# Side-chain substitutions in a minibinder against a clostridial phosphoesterase

The target is a phosphoesterase from Clostridia.

Target sequence: MKIGVLSDTHGMRNIAEKALKHMKDIDIIIHAGDLVSDARYLETLKYKVFCVAGNCDPFAIEPTEKILELQGKRIFLTHGHTYRVKYGYKELLTRARQISADIVIFGHTHLPENAYIDNILFFNPGSTALPKKGGPGTYGILEIIDGTIKAYVNTI

Starting binder sequence: SEQEEVLRVFKKEYEKTKSLQKALLKVFELMEKIKKKLGIDDFDEYHYEVVKNGKNYSKEFLKSILMDMMSDVFGDRKDVIREFLKIIN

The two are predicted to dock like this:
């Protein structure tokens, strides 16, 4: 299974579409929030999308977190603002351990992350629209094949 | 309060210019001072340069930047967010 991962698209739908053109043969999209409306827009392009509400989605009906079961892996999806990820991962790690997550997908920081912490993959695709360090926006690819996880972040 | 000062400065600039972009830029420096006092990171300094130098940004993009800045300083308080959104209609 090949998953396209986006976050922090902030209403820049043309940039999100450009990122999708780089994502050859993806099965689904995961959108980690900011904005839910961008994720819903991608659904109108006939992609299967899982999304959560970010801090810029305060009135959205969508939940701020989801647990997904994909290819035998448990994925904890959150924007991360409710776990204070700009100040460290302690709260997010505590939650991920409680639910026995294999992968945490989050956003909010506008910085890519791709690291194992306590045998849990912490994966942030960075911001498609507004990367913190400048340059082109980023997106993530997550592949789950025969219990093996491959994750990487690319520039647009 | 700092919340009331930020709201006042934003409202004054928005009413004067009818520009969400200019109002956002005006309050940015004030909000960065508040964030530094609170030990919050400096990512907004880069976003300030992006907003300052760009043109034809959508209202949705600029509102999302405002809400992101607000969240860093005042948390996810819906009442505060509503007050700012009322100003821009």
């Amino acid at each position: 299974m090949k998953i396209g991962v986006l976050s922090d698209t902030h209403g820049m739908r043309n940039i999100a579409e450009k990122a999708l053109k780089h994502m050859k043969d993806i099965d689904i999209i995961i959108h980690a929030g900011d904005l839910v409306s961008d994720a819903r827009y991608l659904e109108t392009l006939k992609y299967k999308v899982f999304c959560v509400a970010g801090n810029c989605d305060p009135f959205a009906i969508e939940p701020t977190e989801k647990i997904l079961e994909l290819q035998g892996k448990r994925i904890f999806l959150t924007h991360g603002h409710t776990y204070r990820v700009k100040y460290g991962y302690k709260e997010l790690l505590t939650r991920a351990r409680q639910i026995s997550a294999d992968i945490v997908i989050f956003g909010h920081t506008h910085l890519p992350e791709n690291a194992y912490i306590d045998n849990i993959l912490f994966f942030n695709p960075g911001s498609t629209a507004l990367p913190k360090k400048g340059g082109p926006g980023t997106y993530g690819i997550l592949e789950i094949i025969d219990g093996t996880i491959k994750a990487y972040v690319n520039t647009i | 309060s700092e919340q009331e000062e930020v709201l006042r400065v934003f409202k004054k600039e928005y009413e004067k210019t009818k520009s969400l972009q200019k109002a956002l830029l005006k309050v940015f420096e004030l909000m960065e001072k508040i964030k530094k006092k609170l030990g919050i990171d400096d990512f907004d300094e880069y976003h300030y340069e992006v907003v300052k130098n760009g043109k034809n940004y959508s209202k949705e993009f600029l509102k999302s930047i405002l809400m992101d800045m607000m969240s860093d300083v005042f948390g996810d308080r819906k009442d505060v967010i509503r007050e700012f959104l009322k100003i821009i209609n």

All structures and binding effects described here come from computation, not from experiment.

## The central helix and nearby loops

Trial 1 changes binder Met67 to Phe, Asp68 to Glu and Ile81 to Ala, a combination predicted to be advantageous. Asp68 lies near the like charge of target Asp34 and hydrogen-bonds to target Asn55. The longer Glu instead reaches target His110 for a hydrogen bond and Lys86 for a salt bridge, a plausible source of the gain. Phe67 still covers target Cys56 and Pro58, and Ala81 still meets target Pro58 and Phe59. This design becomes the incumbent, the best so far, on which the next trial is built.

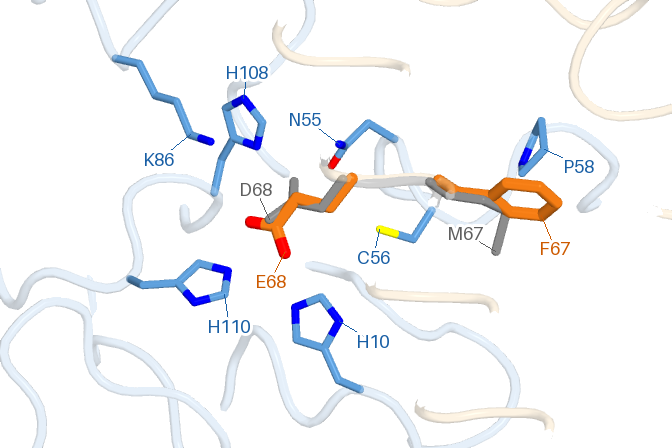
Binder Asp68 to Glu and Met67 to Phe near target Cys56, Pro58, Lys86 and His110, with old side chains gray, new ones orange and target residues blue. Dashes in these pictures mark polar contacts in a single prediction; the description keeps to bonds found in a majority of the models.

In trial 2, binder Phe61 to Gln with Glu68 to Asn is predicted to be severely damaging. The Phe61 ring rests against target His10, Met12 and Leu130, whereas Gln turns to target Gly11 and hydrogen-bonds to its backbone. Asn68 loses the links to target Lys86 and His110. Either loss could matter, and the incumbent stands.

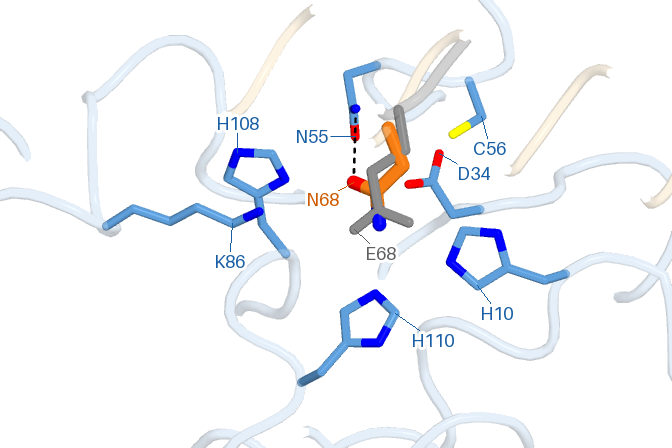
Binder Glu68 to Asn, with target His10, Cys56, Lys86 and His110.

Trial 3 combines two binder loop substitutions, Asp44 to His and Arg77 to Ile, and is predicted to be advantageous. The contacts do not explain why: position 44 gives up a salt bridge with target Lys132, and neither new side chain engages the target steadily. Both are carried into the new incumbent.

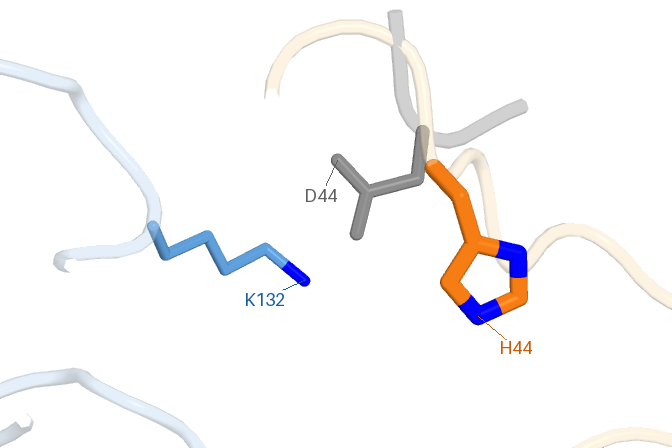
Binder Asp44 to His beside target Lys132.

Binder Asp42 to Trp and Ala81 to Trp, in trial 4, are together predicted to be highly damaging. Loop residue 42 loses its salt bridge with target Lys86 and finds no steady partner. Trp81, in the last helix, touches target Phe59 just as Ala does, so the extra bulk appears to add little. Neither is kept.

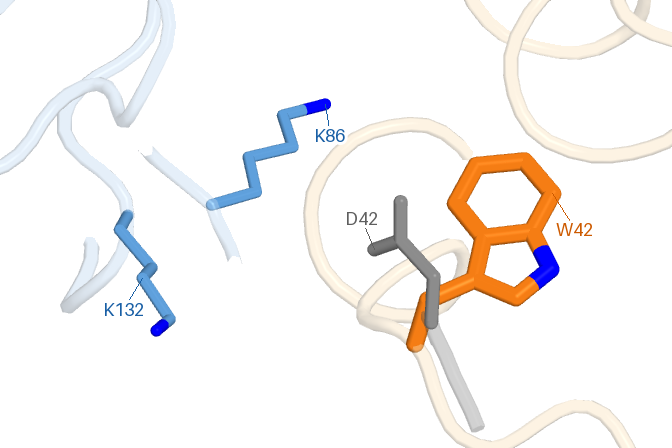
Binder Asp42 to Trp, with target Lys86 and Lys132.

Trial 5 introduces Ile65 to Tyr, Glu68 to Leu and Lys78 to Arg into the binder, and the set is predicted to be damaging. Tyr65 only grazes target Leu130, which Ile fits against. Leu68 reaches target His110 but cannot hydrogen-bond to it, while Arg78 preserves the contact with target Phe59. Binder Glu60 also loses its salt bridge with target Arg13. The incumbent is unchanged.

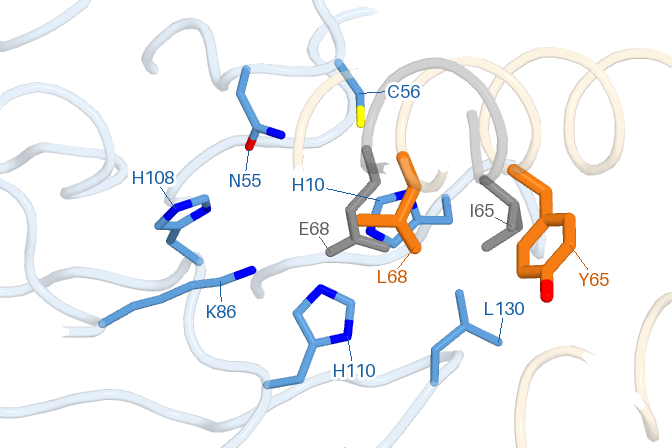
Binder Glu68 to Leu and Ile65 to Tyr, with target His10, Cys56, His110 and Leu130.

Trial 6, binder Ser64 to Thr with Ser71 to Asn, is predicted to be strongly damaging and is not retained. The contacts offer little explanation. Thr64 keeps the hydrogen bond to target His10 and adds contact with Cys56, and Asn71 still hydrogen-bonds to target Asn55, through that residue's backbone. Larger side chains may fit poorly here, and the branched Thr is also less suited to a helix.

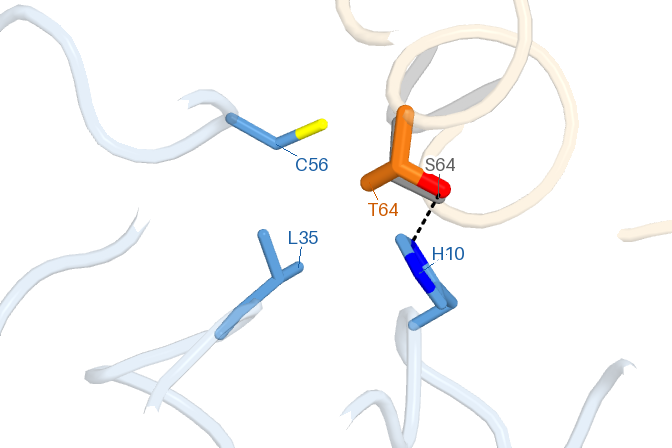
Binder Ser64 to Thr among target His10, Leu35 and Cys56.

For trial 7, binder Phe61 to Leu and Glu68 to Asp are jointly predicted to be very damaging. Leu61 meets target Met12 and Leu130 but leaves His10. The shorter Asp68 bonds to target Asn55 in place of His110 and remains near Asp34. Binder Glu60 also loses target Arg13 and Ser37, suggesting that the helix sits differently. The incumbent holds.

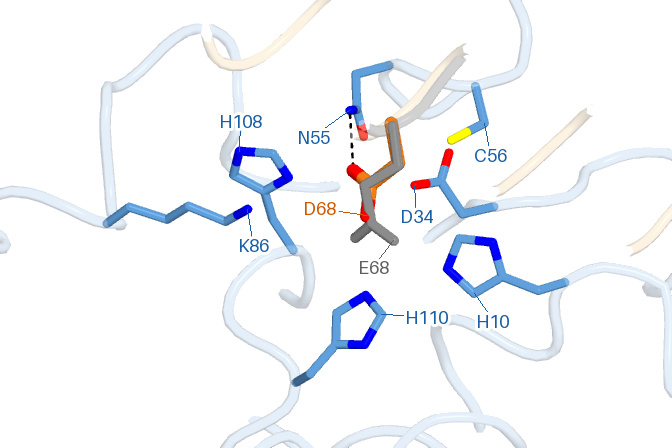
Binder Glu68 to Asp, with target Asp34, Asn55 and His110.

## The target's Leu130 loop and the adjoining surface

Trial 8 pairs binder His47 to Thr with Glu68 to Thr and is predicted to be severely damaging. Position 47, in the binder's third helix, loses touch with target Leu130. Thr68 merely brushes target His10, Asn55 and Cys56, with no bond to His110. Both side chains seem too short for their former partners, and both are dropped.

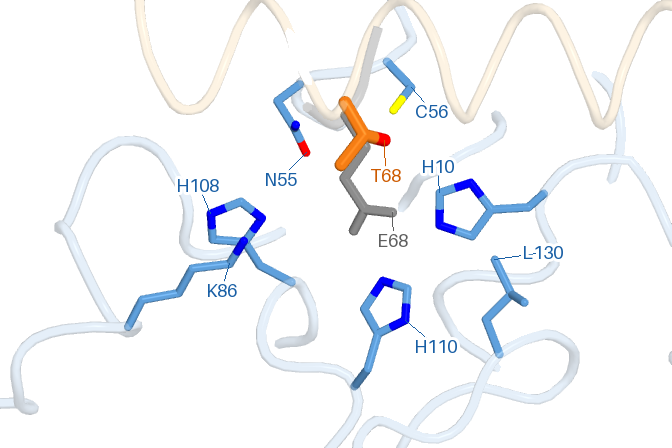
Binder Glu68 to Thr, with target His10, Asn55, Cys56 and His110.

In trial 9, binder Asp42 to Phe with Tyr46 to Arg is predicted to be tolerated, leaving the incumbent in place. Phe42 trades the salt bridge with target Lys86 for packing against Lys86 and Tyr87. Arg46 retains target Leu130 and Gly134 but releases Pro131 and Lys132. Gains and losses may cancel, and neither original residue appears indispensable.

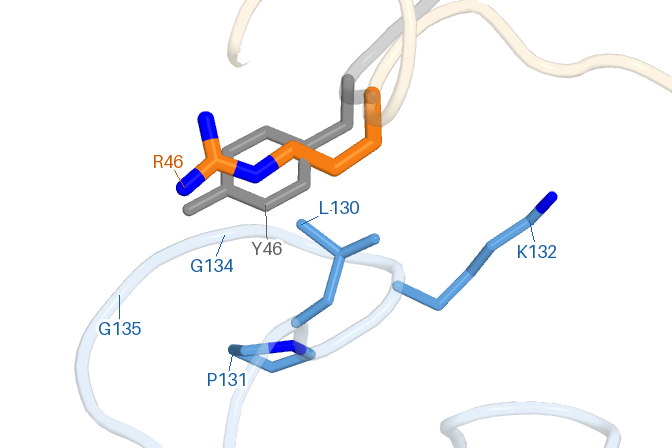
Binder Tyr46 to Arg beside target Leu130, Pro131, Lys132 and Gly134.

Binder His47 to Tyr and Glu68 to Gln make up trial 10, which is predicted to be damaging. Tyr47 stays against target Leu130 and gains a hydrogen bond to His110, while neutral Gln68 loses its own bond to that histidine. Relieving the repulsion from target Asp34 is apparently not enough to compensate, and the pair is discarded.

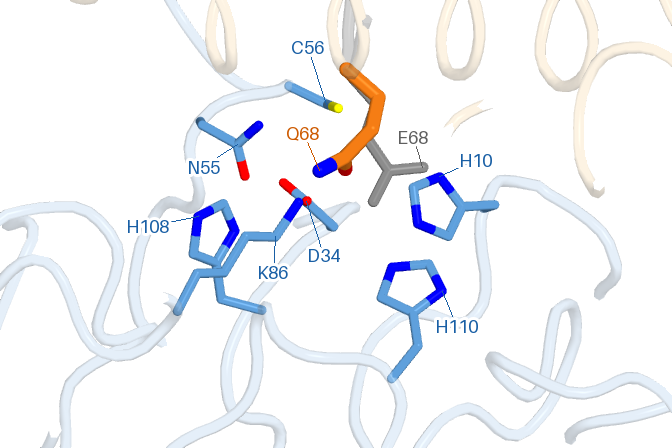
Binder Glu68 to Gln, with target Asp34, Cys56 and His110.

Trial 11 changes binder Ile65 to Asn and Phe67 to His, which is predicted to be highly damaging. Asn65 scarcely reaches target Leu130. His67 keeps the contacts with target Cys56 and Pro58, but with a more polar ring. Both sites probably prefer nonpolar cover, and the incumbent remains.

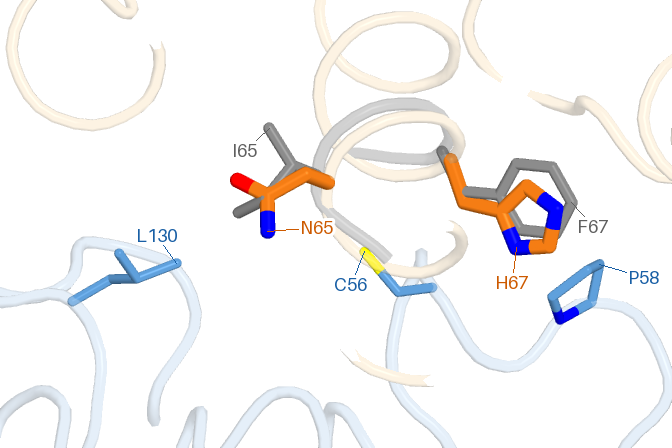
Binder Phe67 to His and Ile65 to Asn, with target Cys56, Pro58 and Leu130.

In trial 12, the binder substitutions Tyr46 to Thr, Asp72 to Glu and Ala81 to Leu are predicted to be damaging. Thr46 exchanges broad contact along the target's Leu130 loop for a hydrogen bond to the backbone of Lys132. Glu72 keeps the salt bridge with target Lys86 and adds a bond to His108, and Leu81 reaches target Pro58. Binder Ser71, however, loses its packing against target Asn55. The cause is unresolved, and none is kept.

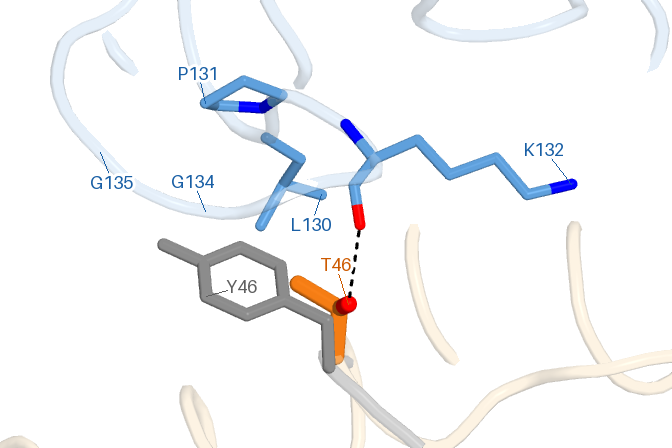
Binder Tyr46 to Thr beside target Leu130, Pro131, Lys132 and Gly134.

Trial 13, binder Asp41 to Pro with Tyr46 to Asp, is predicted to be advantageous. Pro41 lies against target Tyr87, where Asp has no steady contact. Asp46 gives up the ring's broad contact but touches target Lys132 and hydrogen-bonds to the backbone of Lys133, a positively charged setting suited to an acid. Binder Phe43 now nestles against target Lys86 and Tyr87, and its backbone bonds to target Lys132, suggesting that the loop settles more closely. This design becomes the incumbent.

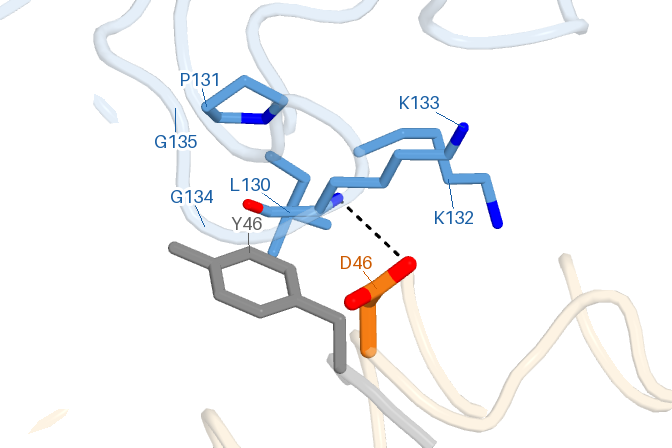
Binder Tyr46 to Asp, with target Leu130, Lys132, Lys133 and Gly134.

## Charged residues across the interface

Trial 14 combines binder Glu60 to Arg with Glu68 to Gln and is predicted to be damaging. Arg60 turns a salt bridge with target Arg13 into a like-charge encounter and loses the hydrogen bond to target Ser37. Gln68 preserves the bonds that Glu now makes to target His10 and His110, but not its salt bridge with Lys86. Lost charge pairing is a likely cause, and the incumbent stands.

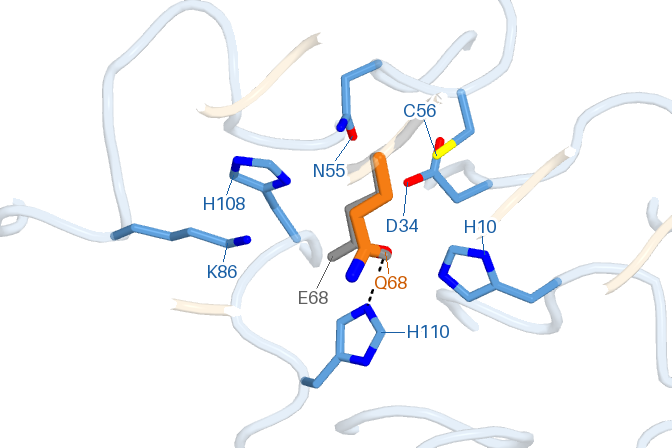
Binder Glu68 to Gln, with target His10, Lys86 and His110.

In trial 15, binder Asp46 to Tyr with Glu68 to Asp is predicted to be severely damaging. Tyr46 engages target His110 and Leu130 in place of Lys132 and Lys133, and binder Phe43 loses its hold on the target. Asp68 bonds to target Asn55 but no longer reaches His10, His110 or Lys86, so negative charge alone seems insufficient here. Neither reversion is kept.

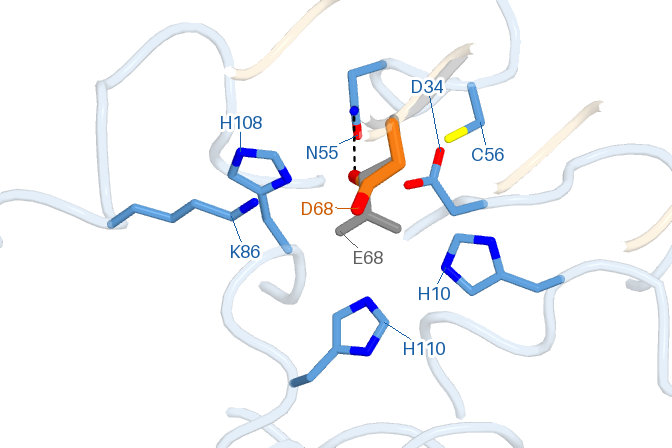
Binder Glu68 to Asp, with target His10, Asn55, Lys86 and His110.

## The complex as a whole

The best design is that of trial 13, carrying Asp41 to Pro, Asp44 to His, Tyr46 to Asp, Met67 to Phe, Asp68 to Glu, Arg77 to Ile and Ile81 to Ala. It is predicted to be far better than the start, and its interface is modelled with confidence.

Final binder sequence: SEQEEVLRVFKKEYEKTKSLQKALLKVFELMEKIKKKLGIPDFHEDHYEVVKNGKNYSKEFLKSILFEMMSDVFGDIKDVAREFLKIIN

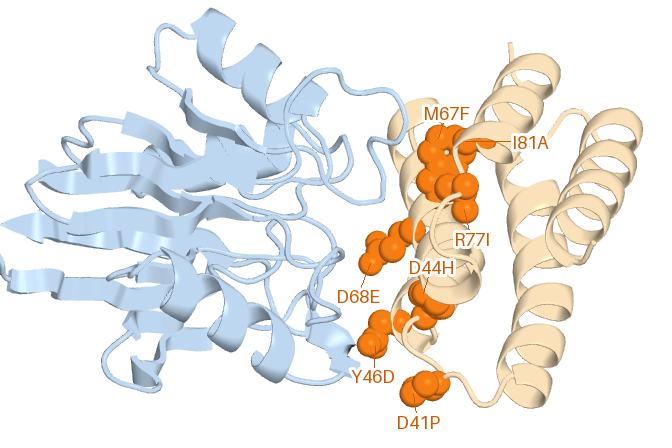
The final complex, with the target pale blue, the binder pale orange and side chains that differ from the start as orange spheres.

## What the target asks of a binder

Because every trial combines substitutions, preferences at single positions are inferences. Along the binder's central helix, the predictions favor Glu68, long enough to reach target His10, His110 and Lys86. Every trial that replaces it fares worse, whether with Asp, Asn, Gln, Leu or Thr. Acids at binder positions 60 and 72 pair with target Arg13 and Lys86, respectively, and small serines at 64 and 71 bond to target His10 and Asn55.

Nonpolar cover is favored from binder Phe61 over target His10, Met12 and Leu130, from Ile65 against target Leu130, and from Phe67 over target Cys56 and Pro58. Ala suffices at binder position 81, beside target Phe59. At the edge, the predictions favor binder Pro41 together with Asp46, with Phe43 seated against target Lys86 and Tyr87.

They argue against a positive charge facing target Arg13, polar replacements at binder positions 61, 65 and 67, enlarging both serines, and added bulk at binder position 81.